# Substitutions in an antibody Fv against an electron transfer flavoprotein domain

Our target was an electron transfer flavoprotein domain-containing protein from Gammaproteobacteria.

Target sequence: MQKQILIVALDKRSEALRMAAGLTLLDDPVKVALCGEAGADAEEHLEALDFADVPVQQLEPDSDEGMRALAREITTADAVYIV

Starting Fv, heavy chain (HC) and light chain (LC): VH: EVQLVESGGGLVQPGGSLRLSCAASGFTFSDHRMNWVRQAPGKGLEWVGEIRPETRNYTTHYAESVKGRFTISRDDSKNSLYLQMNSLKTEDTAVYYCARSVFIKRLGGNNHYGLDPWGQGTTVTVSS VL: DIVMTQTPLSLSVTPGQPASISCKSSQSLYLEFKGTHLNWVLQKPGQSPQRLIYEASNRDSGVPDRFSGSGSGTDFTLKISRVEAEDVGVYYCMQIRRLVTFGQGTKLEIK

Backbone model:
Amino acid sequence: MQKQILIVALDKRSEALRMAAGLTLLDDPVKVALCGEAGADAEEHLEALDFADVPVQQLEPDSDEGMRALAREITTADAVYIV
Amino acid sequence: EVQLVESGGGLVQPGGSLRLSCAASGFTFSDHRMNWVRQAPGKGLEWVGEIRPETRNYTTHYAESVKGRFTISRDDSKNSLYLQMNSLKTEDTAVYYCARSVFIKRLGGNNHYGLDPWGQGTTVTVSS
Amino acid sequence: DIVMTQTPLSLSVTPGQPASISCKSSQSLYLEFKGTHLNWVLQKPGQSPQRLIYEASNRDSGVPDRFSGSGSGTDFTLKISRVEAEDVGVYYCMQIRRLVTFGQGTKLEIK
């Protein structure tokens, strides 16, 4: 049974994005919640995720709307990795 | 057999509008990114734009030369791709091809391998 | 946009002789975990374009082994070891790393 993986890119956002890009080699679906801006060093990882049709949702971690969106993603995922 | 058949080409004056269609068969149309590519007489290939599947919210991207004038849409229930062309210019004169993005579907993330197949093309002539 | 530059733009070859076409991209076509996103496309006279090579070096089904692609990063080459009359047409390199862009095309003719 394949499991929905959610990567929450919170503190080490570039590292989280690279980890998500690497997970696309596996057979479990991947989504990313990007909590804030990604730096220039993350741009190649964002391109790889876009190339692979991996959803990346940019969220504002300090807003009520952003936190509600994050909660919805967490509750629908089978595995959550906060990085 | 995977097939793409374009239609709707014709003669139109500058400033006019035209709508092209592409009928797809032989594959699961709704899974694929779809593209329009054009070729002006005696010139090379120029990518016009793409539309992503429903899972990517039908997001579209366009070449700079057509942004704001051309709109790509799709109807997955009819296996059809469309190109709405407005404010046409003589530079838009070309054969227009639709083309399917080839991919290997992986649940973790897709990998894409170019455009295959291409349709036969439909000719648009923009002339006064 | 990633700019694709082909050389030469025109090539006239005696049958049985080799041909070589260069393609350079303004940015790397390598995506970590996803490979190198360079294609070669052939448009024979009066026909629609057709995919020839994908991922820089993999021949599409039905493509003769006299065609070979090589290169990485920003520098790519298509070689035809022995040109035949049926190889006449225009060859395009095409990148799919970020959207889609084509080189200018290389017209191959028989001398």
């Amino acid at each position: 049974m394949q499991k929905q993986i959610l990567i929450v890119a919170l503190d080490k956002r570039s590292e989280a994005l690279r980890m998500a890009a690497g997970l696309t080699l596996l057979d479990d679906p991947v989504k990313v919640a990007l909590c804030g801006e990604a730096g220039a060093d993350a741009e190649e990882h964002l391109e790889a995720l876009d190339f692979a049709d991996v959803p990346v949702q940019q969220l504002e971690p300090d807003s009520d709307e952003g936190m509600r969106a994050l909660a919805r993603e967490i509750t629908t995922a089978d595995a959550v990795y906060i990085v | 057999e995977v097939q793409l058949v374009e239609s709707g080409g014709g003669l139109v004056q500058p400033g006019g509008s035209l709508r092209l269609s592409c009928a797809a068969s032989g594959f699961t149309f709704s899974d694929h990114r779809m593209n329009w590519v054009r070729q002006a007489p005696g010139k090379g290939l120029e990518w016009v734009g793409e539309i992503r599947p429903e899972t990517r919210n039908y997001t579209t991207h366009y070449a700079e030369s057509v942004k704001g004038r051309f709109t790509i849409s799709r109807d997955d229930s009819k296996n059809s791709l469309y190109l709405q062309m407005n404010s046409l210019k003589t530079e838009d004169t070309a054969v227009y091809y639709c083309a399917r993005s080839v991919f290997i579907k992986r649940l973790g993330g897709n990998n894409h391998y170019g455009l295959d197949p291409w349709g036969q093309g439909t000719t648009v002539t923009v002339s006064s | 946009d990633i700019v694709m530059t082909q050389t030469p733009l025109s090539l006239s070859v005696t049958p049985g002789q080799p041909a070589s076409i260069s393609c350079k991209s303004s940015q790397s076509l390598y995506l970590e975990f996803k490979g190198t996103h360079l294609n070669w496309v052939l448009q024979k006279p009066g026909q629609s374009p057709q995919r020839l090579i994908y991922e820089a070096s993999n021949r599409d089904s039905g493509v003769p082994d006299r065609f070979s692609g090589s290169g990485s990063g920003t520098d790519f080459t298509l070689k035809i070891s022995r040109v035949e009359a049926e190889d006449v047409g225009v060859y395009y390199c095409m990148q799919i790393r970020r959207l889609v862009t084509f080189g200018q095309g290389t017209k191959l003719e028989i001398k």

The site covered two helical stretches of the target, R18 to L25 and E44 to A52, and their neighboring loops. Numbering ran sequentially along each chain, not by an antibody scheme. None of these binders was made or tested; every structure and binding effect was computed.

## HC T to I at position 55 and G to A at position 108

We began with two HC substitutions, T to I at position 55 and G to A at position 108. The threonine had no steady target contact, while the glycine shared a backbone hydrogen bond with target L26. Grafting both onto the starting design improved its predicted grip, and both were kept.

HC I55 rested against target P55, HC A108 made no lasting contact, and the pose shifted, bringing HC F103 onto target F51. The new packing may have helped, but neither substitution was tried alone.

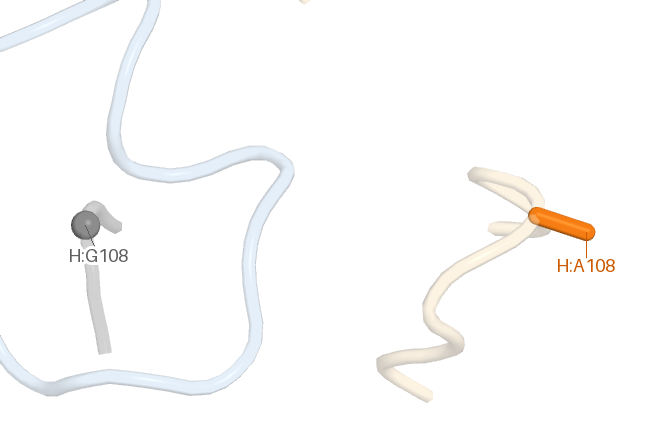
HC G to A at position 108, with the old binder overlaid on the new pose, old residue gray and new orange; target residues, blue elsewhere, were too distant to draw. Only one of the repeated predictions is pictured each time, with dashes for its possible hydrogen bonds; the text follows the consensus of the predictions, so the two can differ.

## HC F to M at position 103

Next came F to M at position 103 of HC, whose ring lay against target F51. The binder was now predicted to bind more readily, and methionine was carried forward.

It still touched F51, while HC I104 reached target A52 and HC R106 and L107 hydrogen-bonded to target D27. A flexible side chain perhaps let the loop settle better.

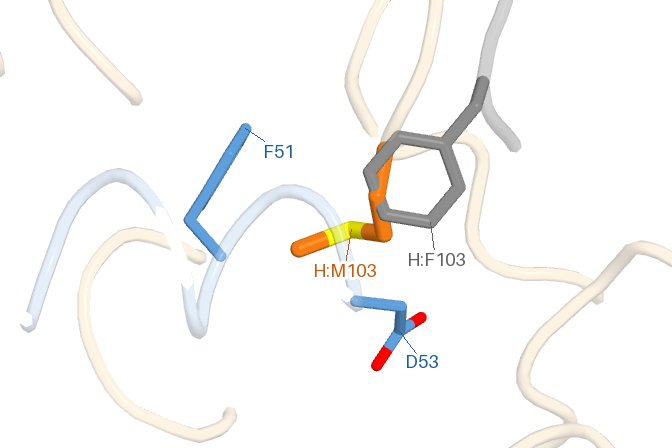
HC F to M at position 103, with target F51 and D53.

## HC R to H at position 106

HC R to H at position 106 replaced an arginine hydrogen-bonded to the backbone of target D27. Afterward, predicted binding was about the same, so arginine stayed.

Histidine only grazed target Q2 and D27, suggesting that the bond mattered little.

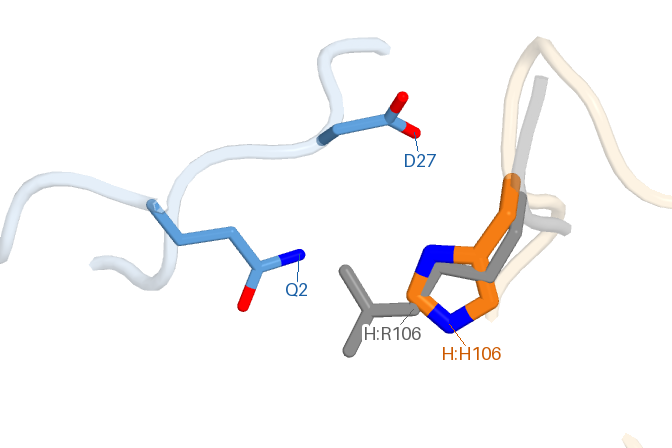
HC R to H at position 106, with target Q2 and D27.

## HC R to W at position 106 and LC F to I at position 33

This design paired HC R to W at position 106 with LC F to I at position 33. The arginine had bonded to target D27, and the phenylalanine had covered target R18, A21, G22 and L25. Here the pair lowered predicted binding and was dropped.

Tryptophan leaned on D27, while isoleucine kept the ring's other contacts but missed R18. Losing that coverage may have hurt, though the two effects could not be separated.

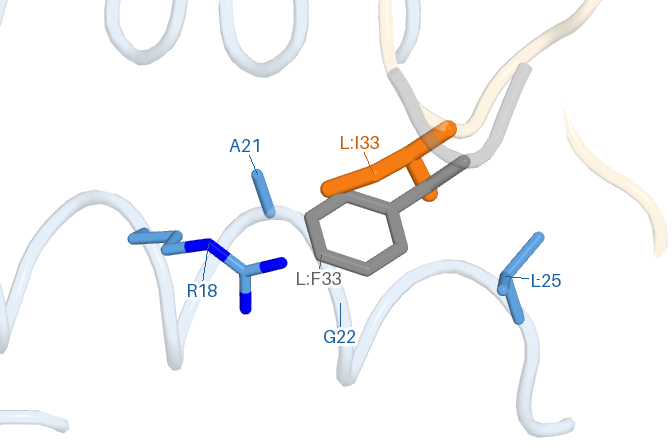
LC F to I at position 33, with target R18, A21, G22 and L25.

## LC K to S at position 34

LC K34 hydrogen-bonded to target T24 and touched F51. Putting K to S at position 34 into the best design so far left its modelled grip essentially unchanged, and lysine remained.

Serine retained only the F51 contact. New packing from HC K105 and L107 against target T24 and L25 may have compensated.

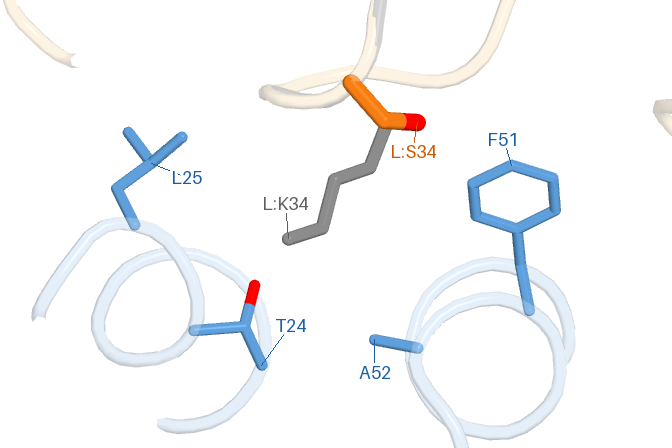
LC K to S at position 34, with target T24, L25, F51 and A52.

## LC R to K at position 98

LC R to K at position 98 altered a salt-bridge partner of target E47. The binder was expected to bind as before, so arginine was retained.

Lysine formed the same bridge, and either positive side chain apparently served.

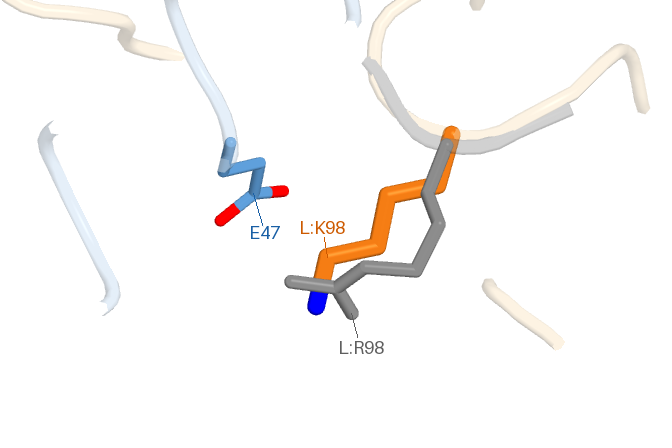
LC R to K at position 98, with target E47.

## LC R to E at position 97

Next door, LC R to E at position 97 reversed the charge of another residue bridged to target E47. After this substitution, predicted binding was looser, and it was set aside.

Glutamate placed a negative charge near E47, probably turning attraction into repulsion.

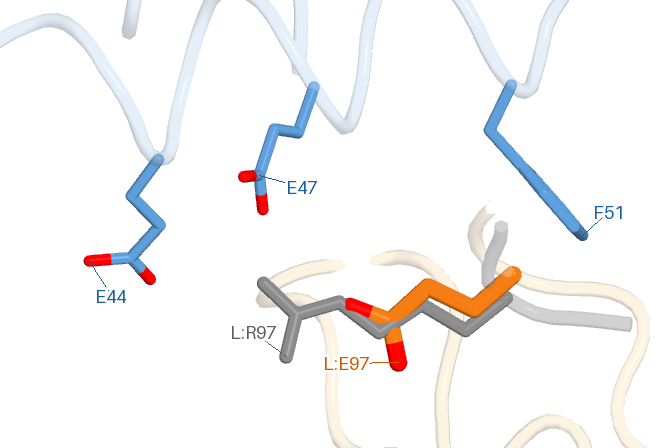
LC R to E at position 97, with target E44, E47 and F51.

## HC R to K at position 33

HC R33 hydrogen-bonded to the backbone of target D50 and F51, and lay against D53 in a salt bridge. Here R to K at position 33 lowered computed binding sharply, so arginine stayed.

Of those contacts, lysine kept only the F51 bond. Charge alone seemed insufficient: arginine's broad guanidinium group can engage more partners than lysine's single amine.

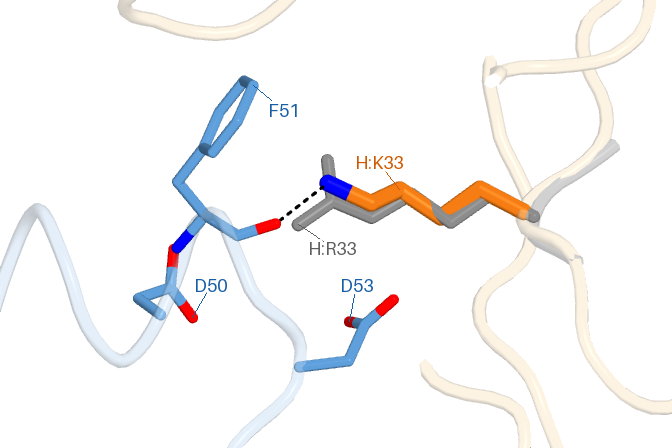
HC R to K at position 33, with target D50, F51 and D53.

## LC K to F at position 34

LC K to F at position 34 brought us back to the lysine that touched target T24 and F51. Added to the best design so far, it left the predicted grip much the same and was not adopted.

The ring nestled against target L25, A48, F51 and A52. That gain may have been offset by the lost T24 bonds and lost HC contacts with target A52 and D27.

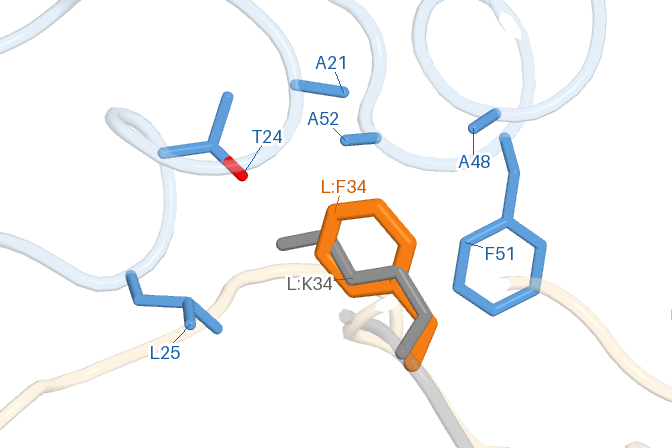
LC K to F at position 34, with target T24, L25, A48, F51 and A52.

## HC I to E at position 55

HC I to E at position 55 replaced the side chain resting on target P55. The binder was now predicted to bind less readily, and isoleucine remained.

Glutamate merely brushed target D53 and P55. It likely sacrificed nonpolar packing while bringing an acid toward an acidic loop.

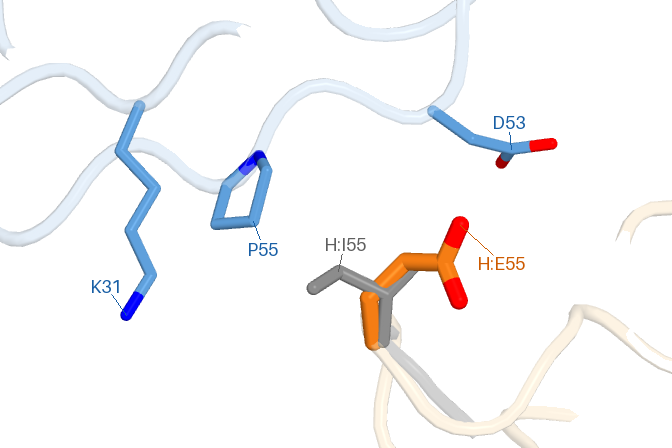
HC I to E at position 55, with target K31, D53 and P55.

## HC R to K at position 52

HC R52 formed salt bridges with both target D50 and D53. After R to K at position 52, the binder was expected to bind more loosely, so the substitution was discarded.

Lysine bridged only D50, suggesting that spanning both acids mattered.

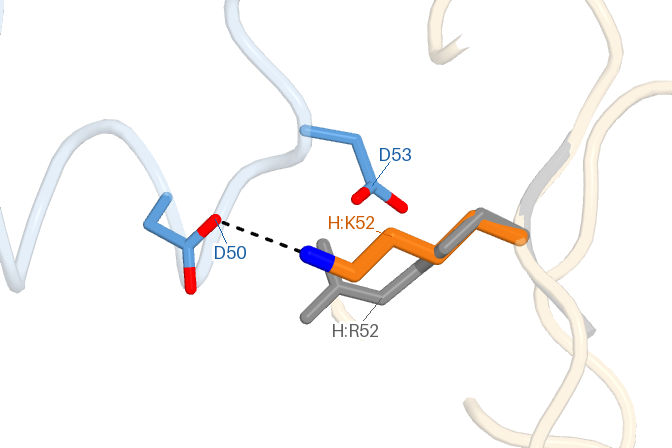
HC R to K at position 52, with target D50 and D53.

## HC R to K at position 106

HC R to K at position 106 again exchanged the arginine bonded to target D27. Here computed binding held steady, and the best design so far stood.

Like histidine, lysine scarcely reached target Q2 and D27, another sign that this bond was dispensable.

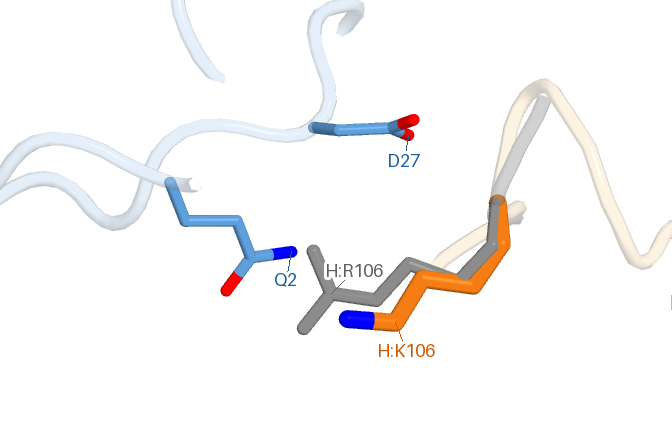
HC R to K at position 106, with target Q2 and D27.

## HC Y to K at position 113

HC Y113 sat against target F51. Grafting Y to K at position 113 onto the best design so far loosened its predicted grip, so tyrosine was kept.

Lysine found no stable target contact, and HC M103 also left F51, although HC H112 now touched it. The tyrosine ring probably helped hold the nonpolar cluster together.

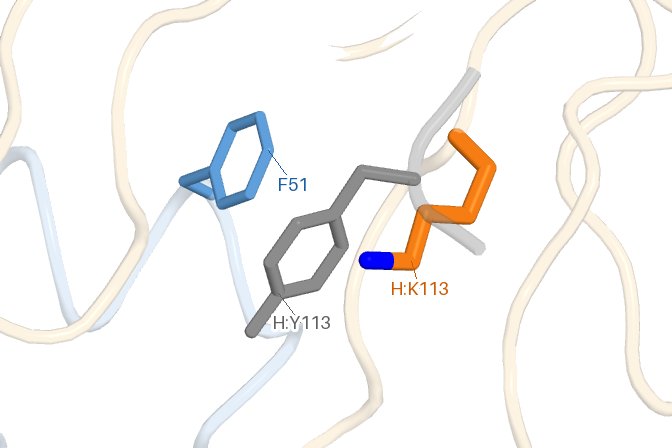
HC Y to K at position 113, with target F51.

## HC R to H at position 52

HC R to H at position 52 replaced the arginine spanning target D50 and D53. The binder was now predicted to bind far less readily, and arginine stayed.

Histidine hardly reached either acid, and HC R56 lost its bridge to D53. Being shorter and mostly neutral, histidine presumably could not keep even lysine's single bridge.

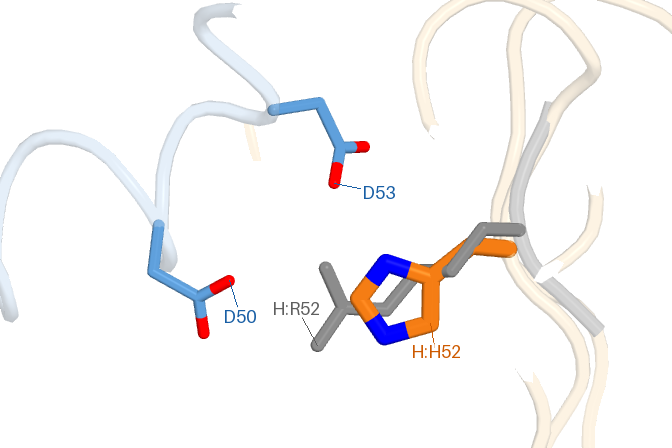
HC R to H at position 52, with target D50 and D53.

## LC H to L at position 37

LC H37 also bordered target F51. After H to L at position 37, the binder was predicted to bind tighter, and leucine was kept.

It maintained the F51 contact, while LC L31 gained one with target E44. The contacts alone did not explain the improvement, though a nonpolar neighbor may have suited F51 better.

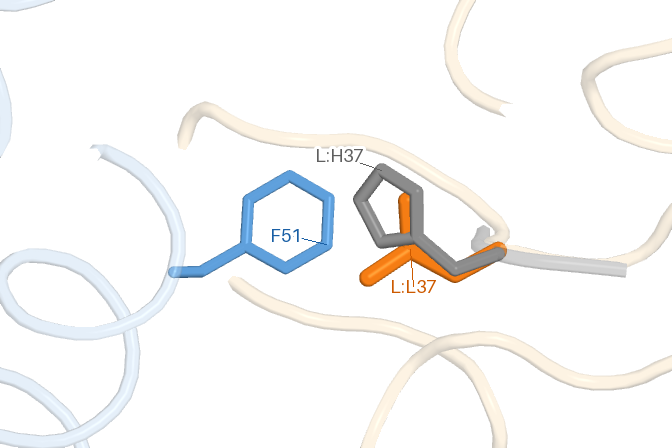
LC H to L at position 37, with target F51.

## The resulting design and what the target wanted

The best design overall carried HC I55, A108 and M103 with LC L37. It was predicted to bind far better than the start, with a confidently modelled interface.

Final sequence: VH: EVQLVESGGGLVQPGGSLRLSCAASGFTFSDHRMNWVRQAPGKGLEWVGEIRPEIRNYTTHYAESVKGRFTISRDDSKNSLYLQMNSLKTEDTAVYYCARSVMIKRLAGNNHYGLDPWGQGTTVTVSS VL: DIVMTQTPLSLSVTPGQPASISCKSSQSLYLEFKGTLLNWVLQKPGQSPQRLIYEASNRDSGVPDRFSGSGSGTDFTLKISRVEAEDVGVYYCMQIRRLVTFGQGTKLEIK

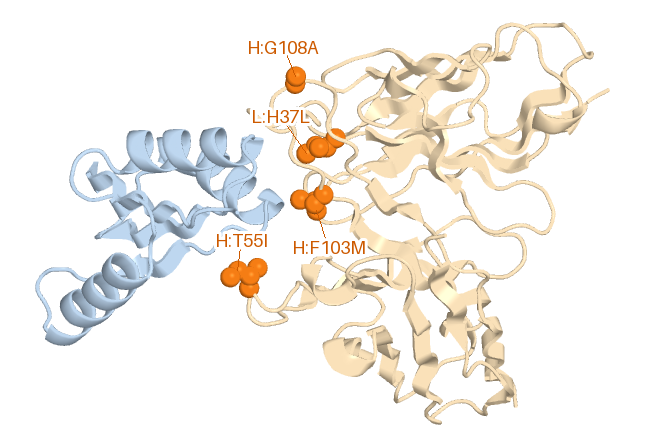
The whole final complex, target pale blue and binder pale orange, with side chains differing from the start as orange spheres.

The predictions favored positive charge facing the target's acids. Around target D50 and D53, that meant arginine specifically at HC 33 and 52, alongside the unvaried HC R56. At target E47, it meant arginine at LC 97 and either arginine or lysine at LC 98.

They also favored nonpolar or aromatic packing: HC M103, HC Y113 and LC L37 around target F51, HC I55 against target P55, and possibly LC F33 across the other helix. LC 34 and HC 106 tolerated the single substitutions tried. The changes they disfavored were acids at HC 55 or LC 97, lysine at HC 113, and above all replacing the arginines at HC 33 and 52, even with another positive charge.